Shaping a minibinder to a DUF4251 domain

An arginine stands out from one strand of the target, a DUF4251 domain-containing protein from Capnocytophaga, offering both a positive charge and a long hydrocarbon stem. Around it lies a surface built largely of strands, which a 63-residue minibinder meets with its second and third helices. All structures and binding outcomes here are computed, and none is measured.

Target sequence: MKKNILKLFLLLTFTAIISQKIHSQEIDVVNRSGSLIVLPTFNNIMLAFTDENFVYNIMSKYNYSQKEGFLVARSDDYYAIKTSSNKLLFRCLPIDKVFFALALKDYQRYVSPSPEEYEGEDGVTYVFERKTNGMILSITLIINKLGGDIFVTINKDI

Starting binder: MSRRERDEEFRRALAEHIARARREAAGLPPDEARQYVRFKAVEFGFAPGDSPEQLRYMIRHIN

Backbone model:
Amino acid sequence: MKKNILKLFLLLTFTAIISQKIHSQEIDVVNRSGSLIVLPTFNNIMLAFTDENFVYNIMSKYNYSQKEGFLVARSDDYYAIKTSSNKLLFRCLPIDKVFFALALKDYQRYVSPSPEEYEGEDGVTYVFERKTNGMILSITLIINKLGGDIFVTINKDI
Amino acid sequence: MSRRERDEEFRRALAEHIARARREAAGLPPDEARQYVRFKAVEFGFAPGDSPEQLRYMIRHIN
Repeated sequence: MKKNILKLFLLLTFTAIISQKIHSQEIDVVNRSGSLIVLPTFNNIMLAFTDENFVYNIMSKYNYSQKEGFLVARSDDYYAIKTSSNKLLFRCLPIDKVFFALALKDYQRYVSPSPEEYEGEDGVTYVFERKTNGMILSITLIINKLGGDIFVTINKDI
Repeated sequence: MSRRERDEEFRRALAEHIARARREAAGLPPDEARQYVRFKAVEFGFAPGDSPEQLRYMIRHIN
């Protein structure tokens, strides 16, 4: 099955990155204004691609709901997730600086210590990239004072 | 189709998507309009192909 082959490659890729470190099957969350918000940790990225129950778990346990192709948390602030077989998006509006600081630290550890940086008129973009097992993992953080995105892609290295 | 043809179609479709997003953001303060357009550009990245060149083109367009 093509799905099983892709899932195996993704598992091998994330396992190689994390090594033999303890990785949780539980989703990393934080309380924000009475809502449990899914954090953009590297473990959650791994779960989003490798755990077929990821979407079910965040809807059933953390009250995310589907809206226009996004999974949206119940909070005063907008927190959203969009997923596919090889892409993942975390979004927040207004900006949550702790959210992105956690992400930057985690990605420096697991993906690349020296991401590319692109300064814009009113924000900054970071691009983390790692090639392993014939795949390219790319994580792009687009951050400004209003809000931000974390866009994750996994592609064949060809 | 060729990779070059797919990349060109991506660029054209992204440009049309961004133009629409700018029209939708008319009337917002400039910072908010730019943020809206950036969000819409990123959302477009879920629809098209899986090339690193397309991702980097999108990044240049939203900064």

That arginine is the target's Arg91. Each mutant below carries one edit to the binder and is compared with the parent sequence, meaning the best design so far.

With p.Phe39Asp in place, predicted binding falls sharply. The binder's Phe39, in helix 2, lies against target Arg91, Leu93, Gly148 and Asp149 and makes a backbone hydrogen bond to Arg91. The mutant cannot be placed reliably on the target. Aspartate probably covers too little of this patch, and it brings negative charge near Asp149.

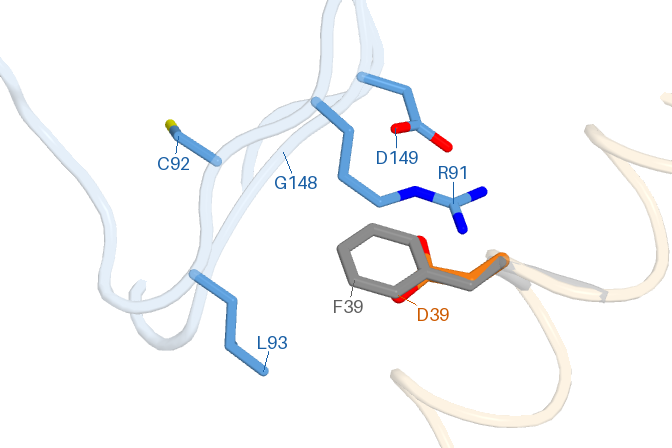
The p.Phe39Asp mutant laid onto the earlier design's pose near Arg91, Leu93 and Asp149, with the old side chain gray, the new one orange and target residues blue. Dashes in these pictures mark polar contacts in a single prediction; the discussion ignores those that don't recur across predictions.

In a word, the prediction for p.Phe39Glu is worse, and by a wide margin. Glutamate keeps the backbone bond and contact with target Arg91 but leaves Leu93, Gly148 and Asp149, while binder Val42 loses target Phe151. A longer acid seems no substitute for a broad ring.

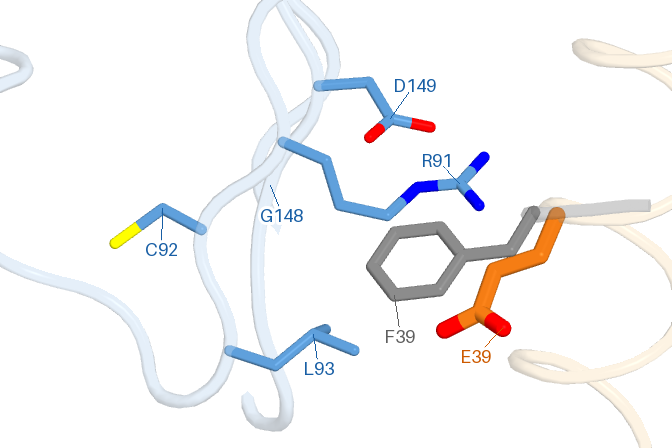
The p.Phe39Glu edit beside target Arg91, Leu93 and Asp149.

The p.Val42Phe mutant should bind far less tightly than the parent sequence. The binder's Val42, a turn further along helix 2, nestles against target Leu89 and Phe151. With phenylalanine, no dependable arrangement of the complex emerges. The ring suits the nonpolar surroundings chemically but is probably too large for the space.

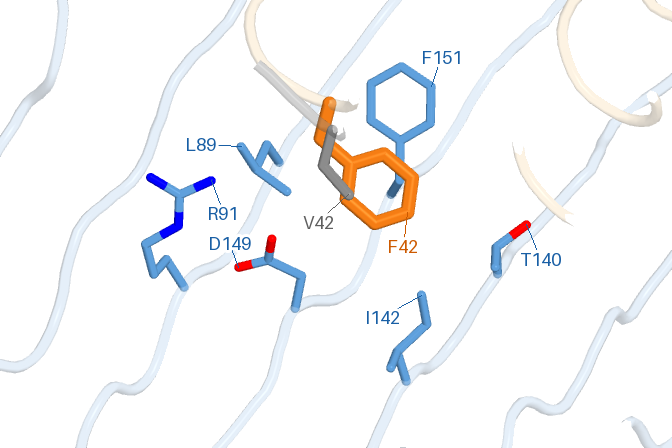
The p.Val42Phe edit among target Leu89, Ile142 and Phe151.

The p.Glu43Arg form of the binder is expected to grip much less tightly. Binder Glu43, in helix 2, rests on target Phe70 and forms a salt bridge with Arg91. The mutant has no trustworthy docked position, plausibly because reversing the charge turns that attraction into repulsion.

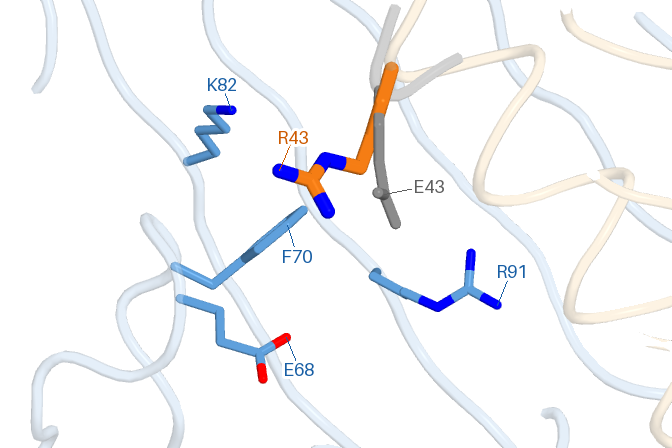
The p.Glu43Arg edit near target Phe70, Lys82 and Arg91.

Modeling suggests that p.Arg38Pro greatly loosens binding. The binder's Arg38 pairs with target Asp122, and the mutant's placement is uncertain. Proline removes the charge and also lacks the backbone amide hydrogen that helix 2 needs, so either effect could be responsible.

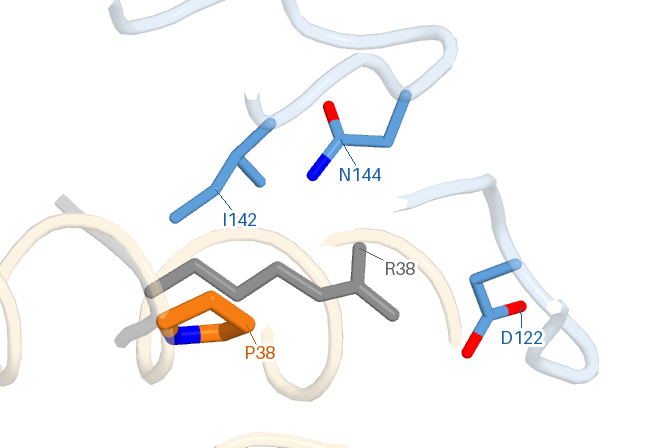
The p.Arg38Pro edit near target Asp122, Ile142 and Asn144.

With p.Gln35His in place, computed binding drops steeply. Binder Gln35, earlier in helix 2, hydrogen-bonds to target Asn144 and touches the loop residues Leu146 and Gly147. Histidine keeps the loop contacts and reaches Leu93 but gives up the hydrogen bond. Its rigid ring may fit less well than a flexible amide, although the contacts hardly account for so large a loss.

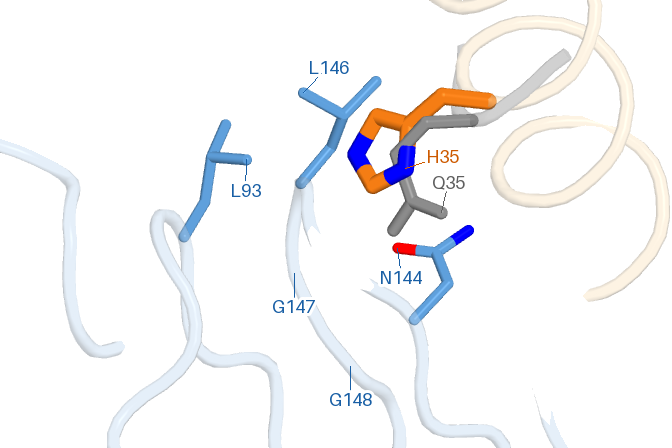
The p.Gln35His edit beside target Leu93, Asn144, Leu146 and Gly147.

Summed up in a word, the forecast for p.Asp50Ser is better. Binder Asp50, in the loop between helices 2 and 3, forms a salt bridge with target Lys87, whereas serine only grazes Lys87 and Asn155. In helix 3, binder Pro52 now meets target Asn155 and Leu55 meets Thr153, though Ile62 leaves Ile142. A small neutral residue may let the start of this helix settle closer, outweighing the lost bridge. This mutant becomes the parent sequence.

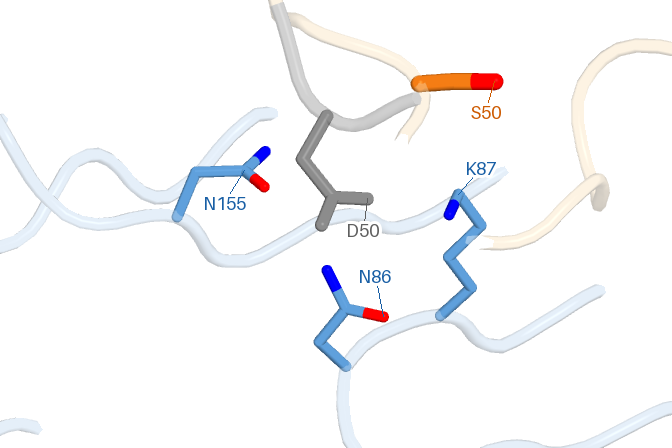
The p.Asp50Ser edit near target Asn86, Lys87 and Asn155.

The p.Asn63Arg mutant should bind about as well as the parent sequence. At the binder's C terminus, a hydrogen bond to target Thr125 gives way to contact with Tyr118, and binder Gln35 loses its bond to target Asn144. The exchange appears roughly even, and Asn63 stays.

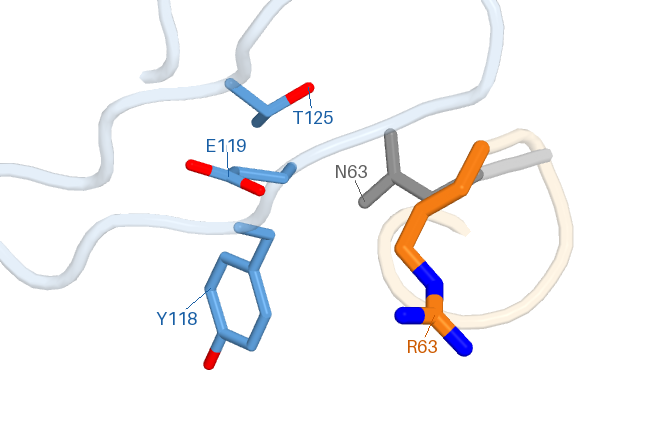
The p.Asn63Arg edit near target Tyr118, Glu119 and Thr125.

The p.Phe39Ile form is predicted to hold the target far more weakly. Isoleucine still touches target Arg91 and Leu93, but the backbone hydrogen bond and the contacts with Gly148 and Asp149 disappear. Binder Val42 again loses target Phe151. Since a nonpolar replacement fares badly, as both acids do, the size and flatness of the ring probably matter.

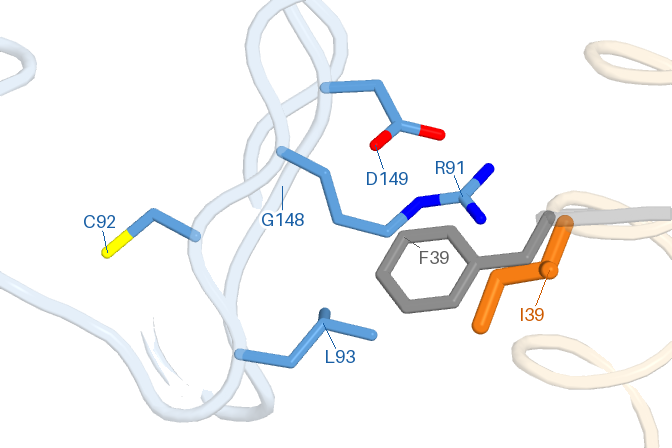
The p.Phe39Ile edit beside target Arg91, Leu93 and Gly148.

Modeling indicates that p.Glu43Met loosens binding greatly. Methionine has comparable reach to glutamate but cannot form a salt bridge with target Arg91, and the mutant finds no convincing position. No repulsion is introduced here, so losing the attraction seems to be costly in itself.

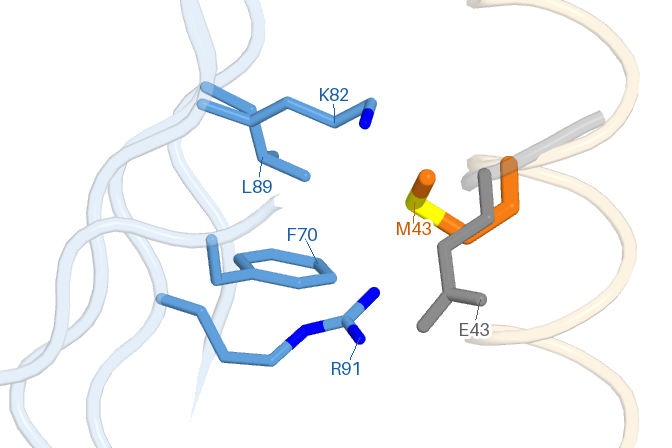
The p.Glu43Met edit near target Phe70, Lys82 and Arg91.

With p.Phe46Gln in place, expected binding falls a long way. The binder's Phe46, at the end of helix 2, spreads across target Lys82, Thr83, Ser84, Lys87, Leu88, Leu89 and Phe151. Glutamine keeps Leu89 and Phe151 and makes a backbone hydrogen bond to Lys87, while binder Arg56 pairs with target Glu116. These polar gains apparently cannot replace the surface an aromatic ring buries.

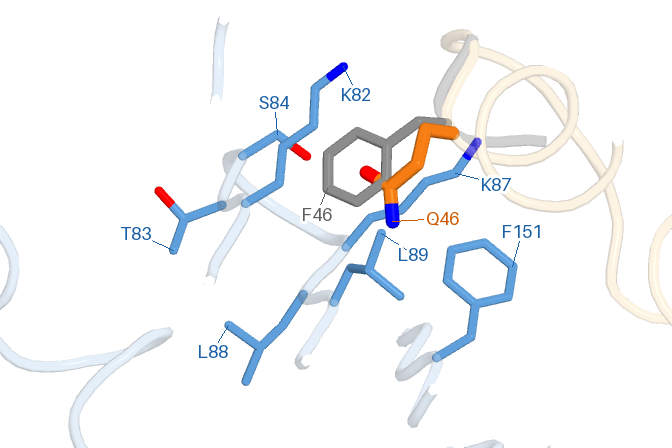
The p.Phe46Gln edit among target Lys82, Lys87, Leu89 and Phe151.

The one-word prediction for p.Pro52Tyr is better. Binder Pro52, at the start of helix 3, touches only target Asn155. Tyrosine extends to Ile136 and Glu129 as well, hydrogen-bonding to the latter. Binder Ser50 gains a backbone bond to target Asn155 and Ile62 returns to Ile142, although Gln35 lets go of Asn144. A ring tipped with a hydroxyl seems well matched to this mixed nonpolar and acidic patch. The parent sequence now carries p.Asp50Ser/p.Pro52Tyr.

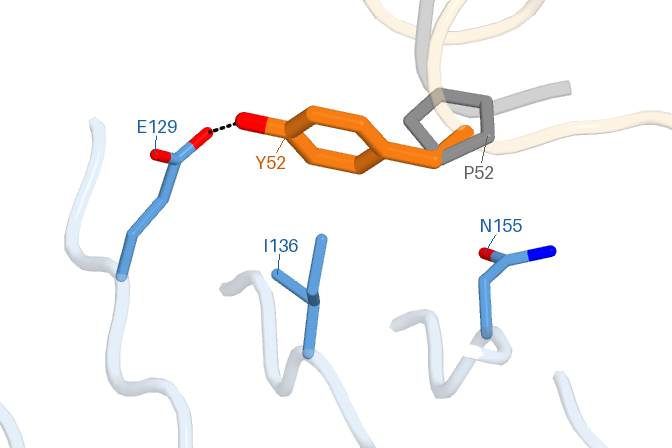
The p.Pro52Tyr edit beside target Glu129, Ile136 and Asn155.

The p.Gln35Glu mutant should bind less tightly than this parent sequence. Binder Gln35 now lies on target Leu146 and Gly147 and hydrogen-bonds to the Gly147 backbone. Glutamate preserves all this and adds a bond to Asn144, which binder Arg38 ceases to touch. The contacts do not explain the decline; partly burying a charge may be the cost.

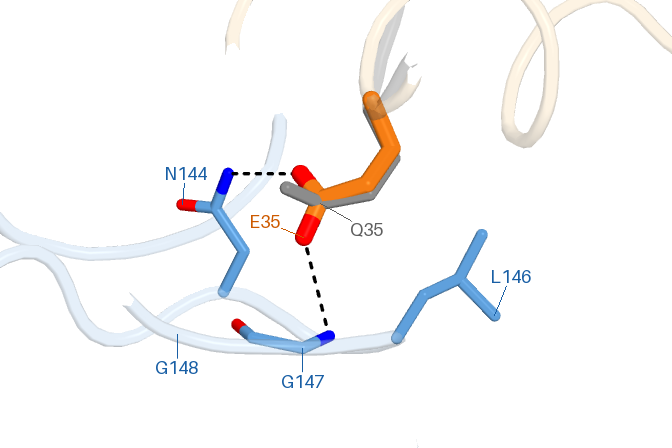
The p.Gln35Glu edit beside target Asn144, Leu146 and Gly147.

The p.Ser50Asp form is modeled as gripping much less tightly. Restoring the original aspartate with Tyr52 present removes the backbone bond to target Asn155 without recovering the Lys87 salt bridge, and the side chain merely brushes Asn86 and Asn155. Helix 2 also loses contacts around target Asn144 and Gly147, though Gln35 regains its Asn144 bond. This loop position may influence how the whole binder sits.

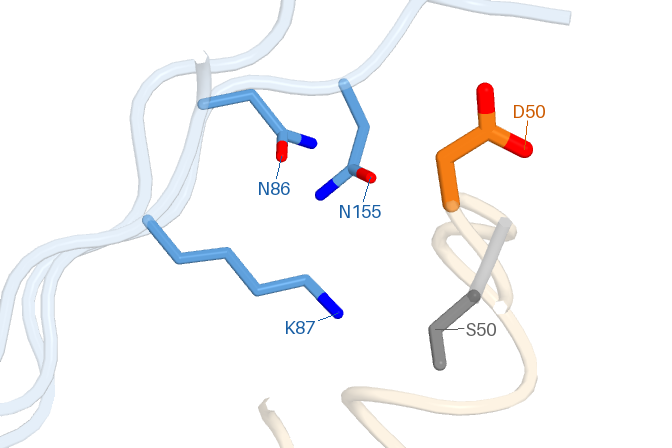
The p.Ser50Asp edit near target Asn86, Lys87 and Asn155.

The modeled complex suggests that p.Gly49Ala loosens binding. Neither glycine nor alanine at this binder loop position makes lasting contact with the target. Yet binder Gly45 loses its backbone bond to target Lys87, and Gln35 switches its hydrogen bond from Gly147 to Asn144. The loop may need a backbone shape that glycine adopts more easily.

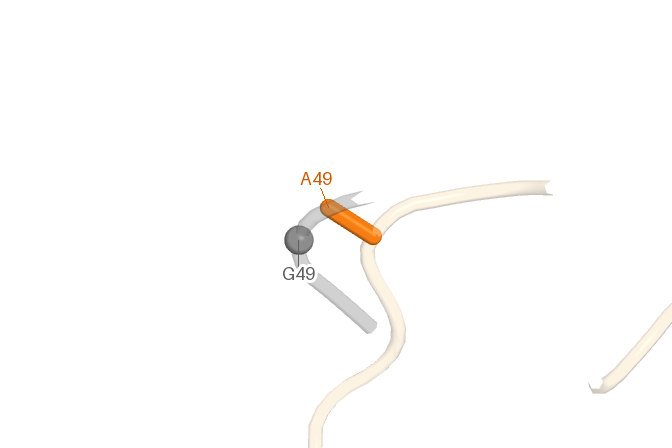
The p.Gly49Ala edit, with no target residue close enough to be drawn.

With p.Glu43Met in place, this time alongside Ser50 and Tyr52, predicted binding falls heavily. Methionine rests on target Phe70 and Lys82 but abandons Arg91, and binder Gln35 loses Gly147. The earlier improvements do not make up for the change, which supports the inference that this position needs its negative charge.

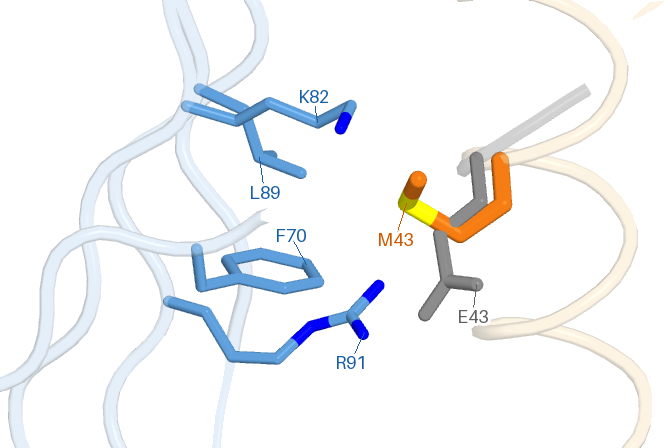
The p.Glu43Met edit near target Phe70, Lys82, Leu89 and Arg91.

The best design overall is p.Asp50Ser/p.Pro52Tyr, predicted to bind far better than the starting binder, with a confidently modeled interface.

Final binder: MSRRERDEEFRRALAEHIARARREAAGLPPDEARQYVRFKAVEFGFAPGSSYEQLRYMIRHIN

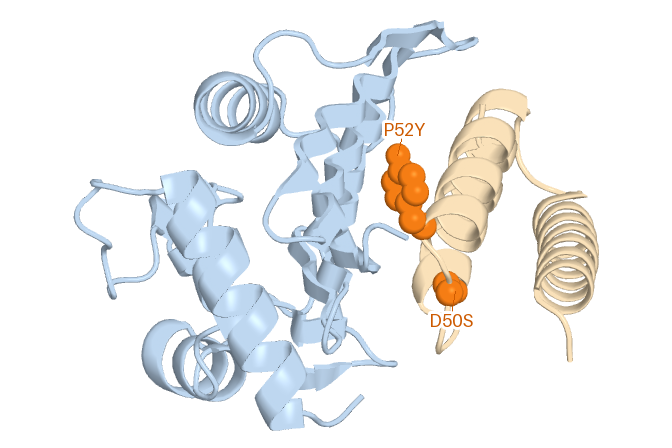
The whole final complex, with the target pale blue, the binder pale orange and the side chains that differ from the start as orange spheres.

The predictions favor a binder whose second helix carries the core of the interface. They call for aromatic rings at binder position 39, against target Arg91 and Leu93, and at position 46, against Lys82, Lys87 and Leu89. Between them belong a compact nonpolar side chain at 42, facing target Leu89 and Phe151, and glutamate at 43, paired with Arg91. Binder Arg38 complements target Asp122, and neutral glutamine at 35 suits the loop at Leu146 and Gly147.

Beyond that helix, the models prefer glycine at binder position 49, serine at 50 beside target Asn155, and tyrosine at 52 reaching Glu129 and Ile136. Position 63 accepts asparagine or arginine. They disfavor shrinking either phenylalanine, placing a bulky ring at 42, removing or reversing the charge at 43, and putting proline at 38, histidine at 35 or an acid at 35, 39 or 50.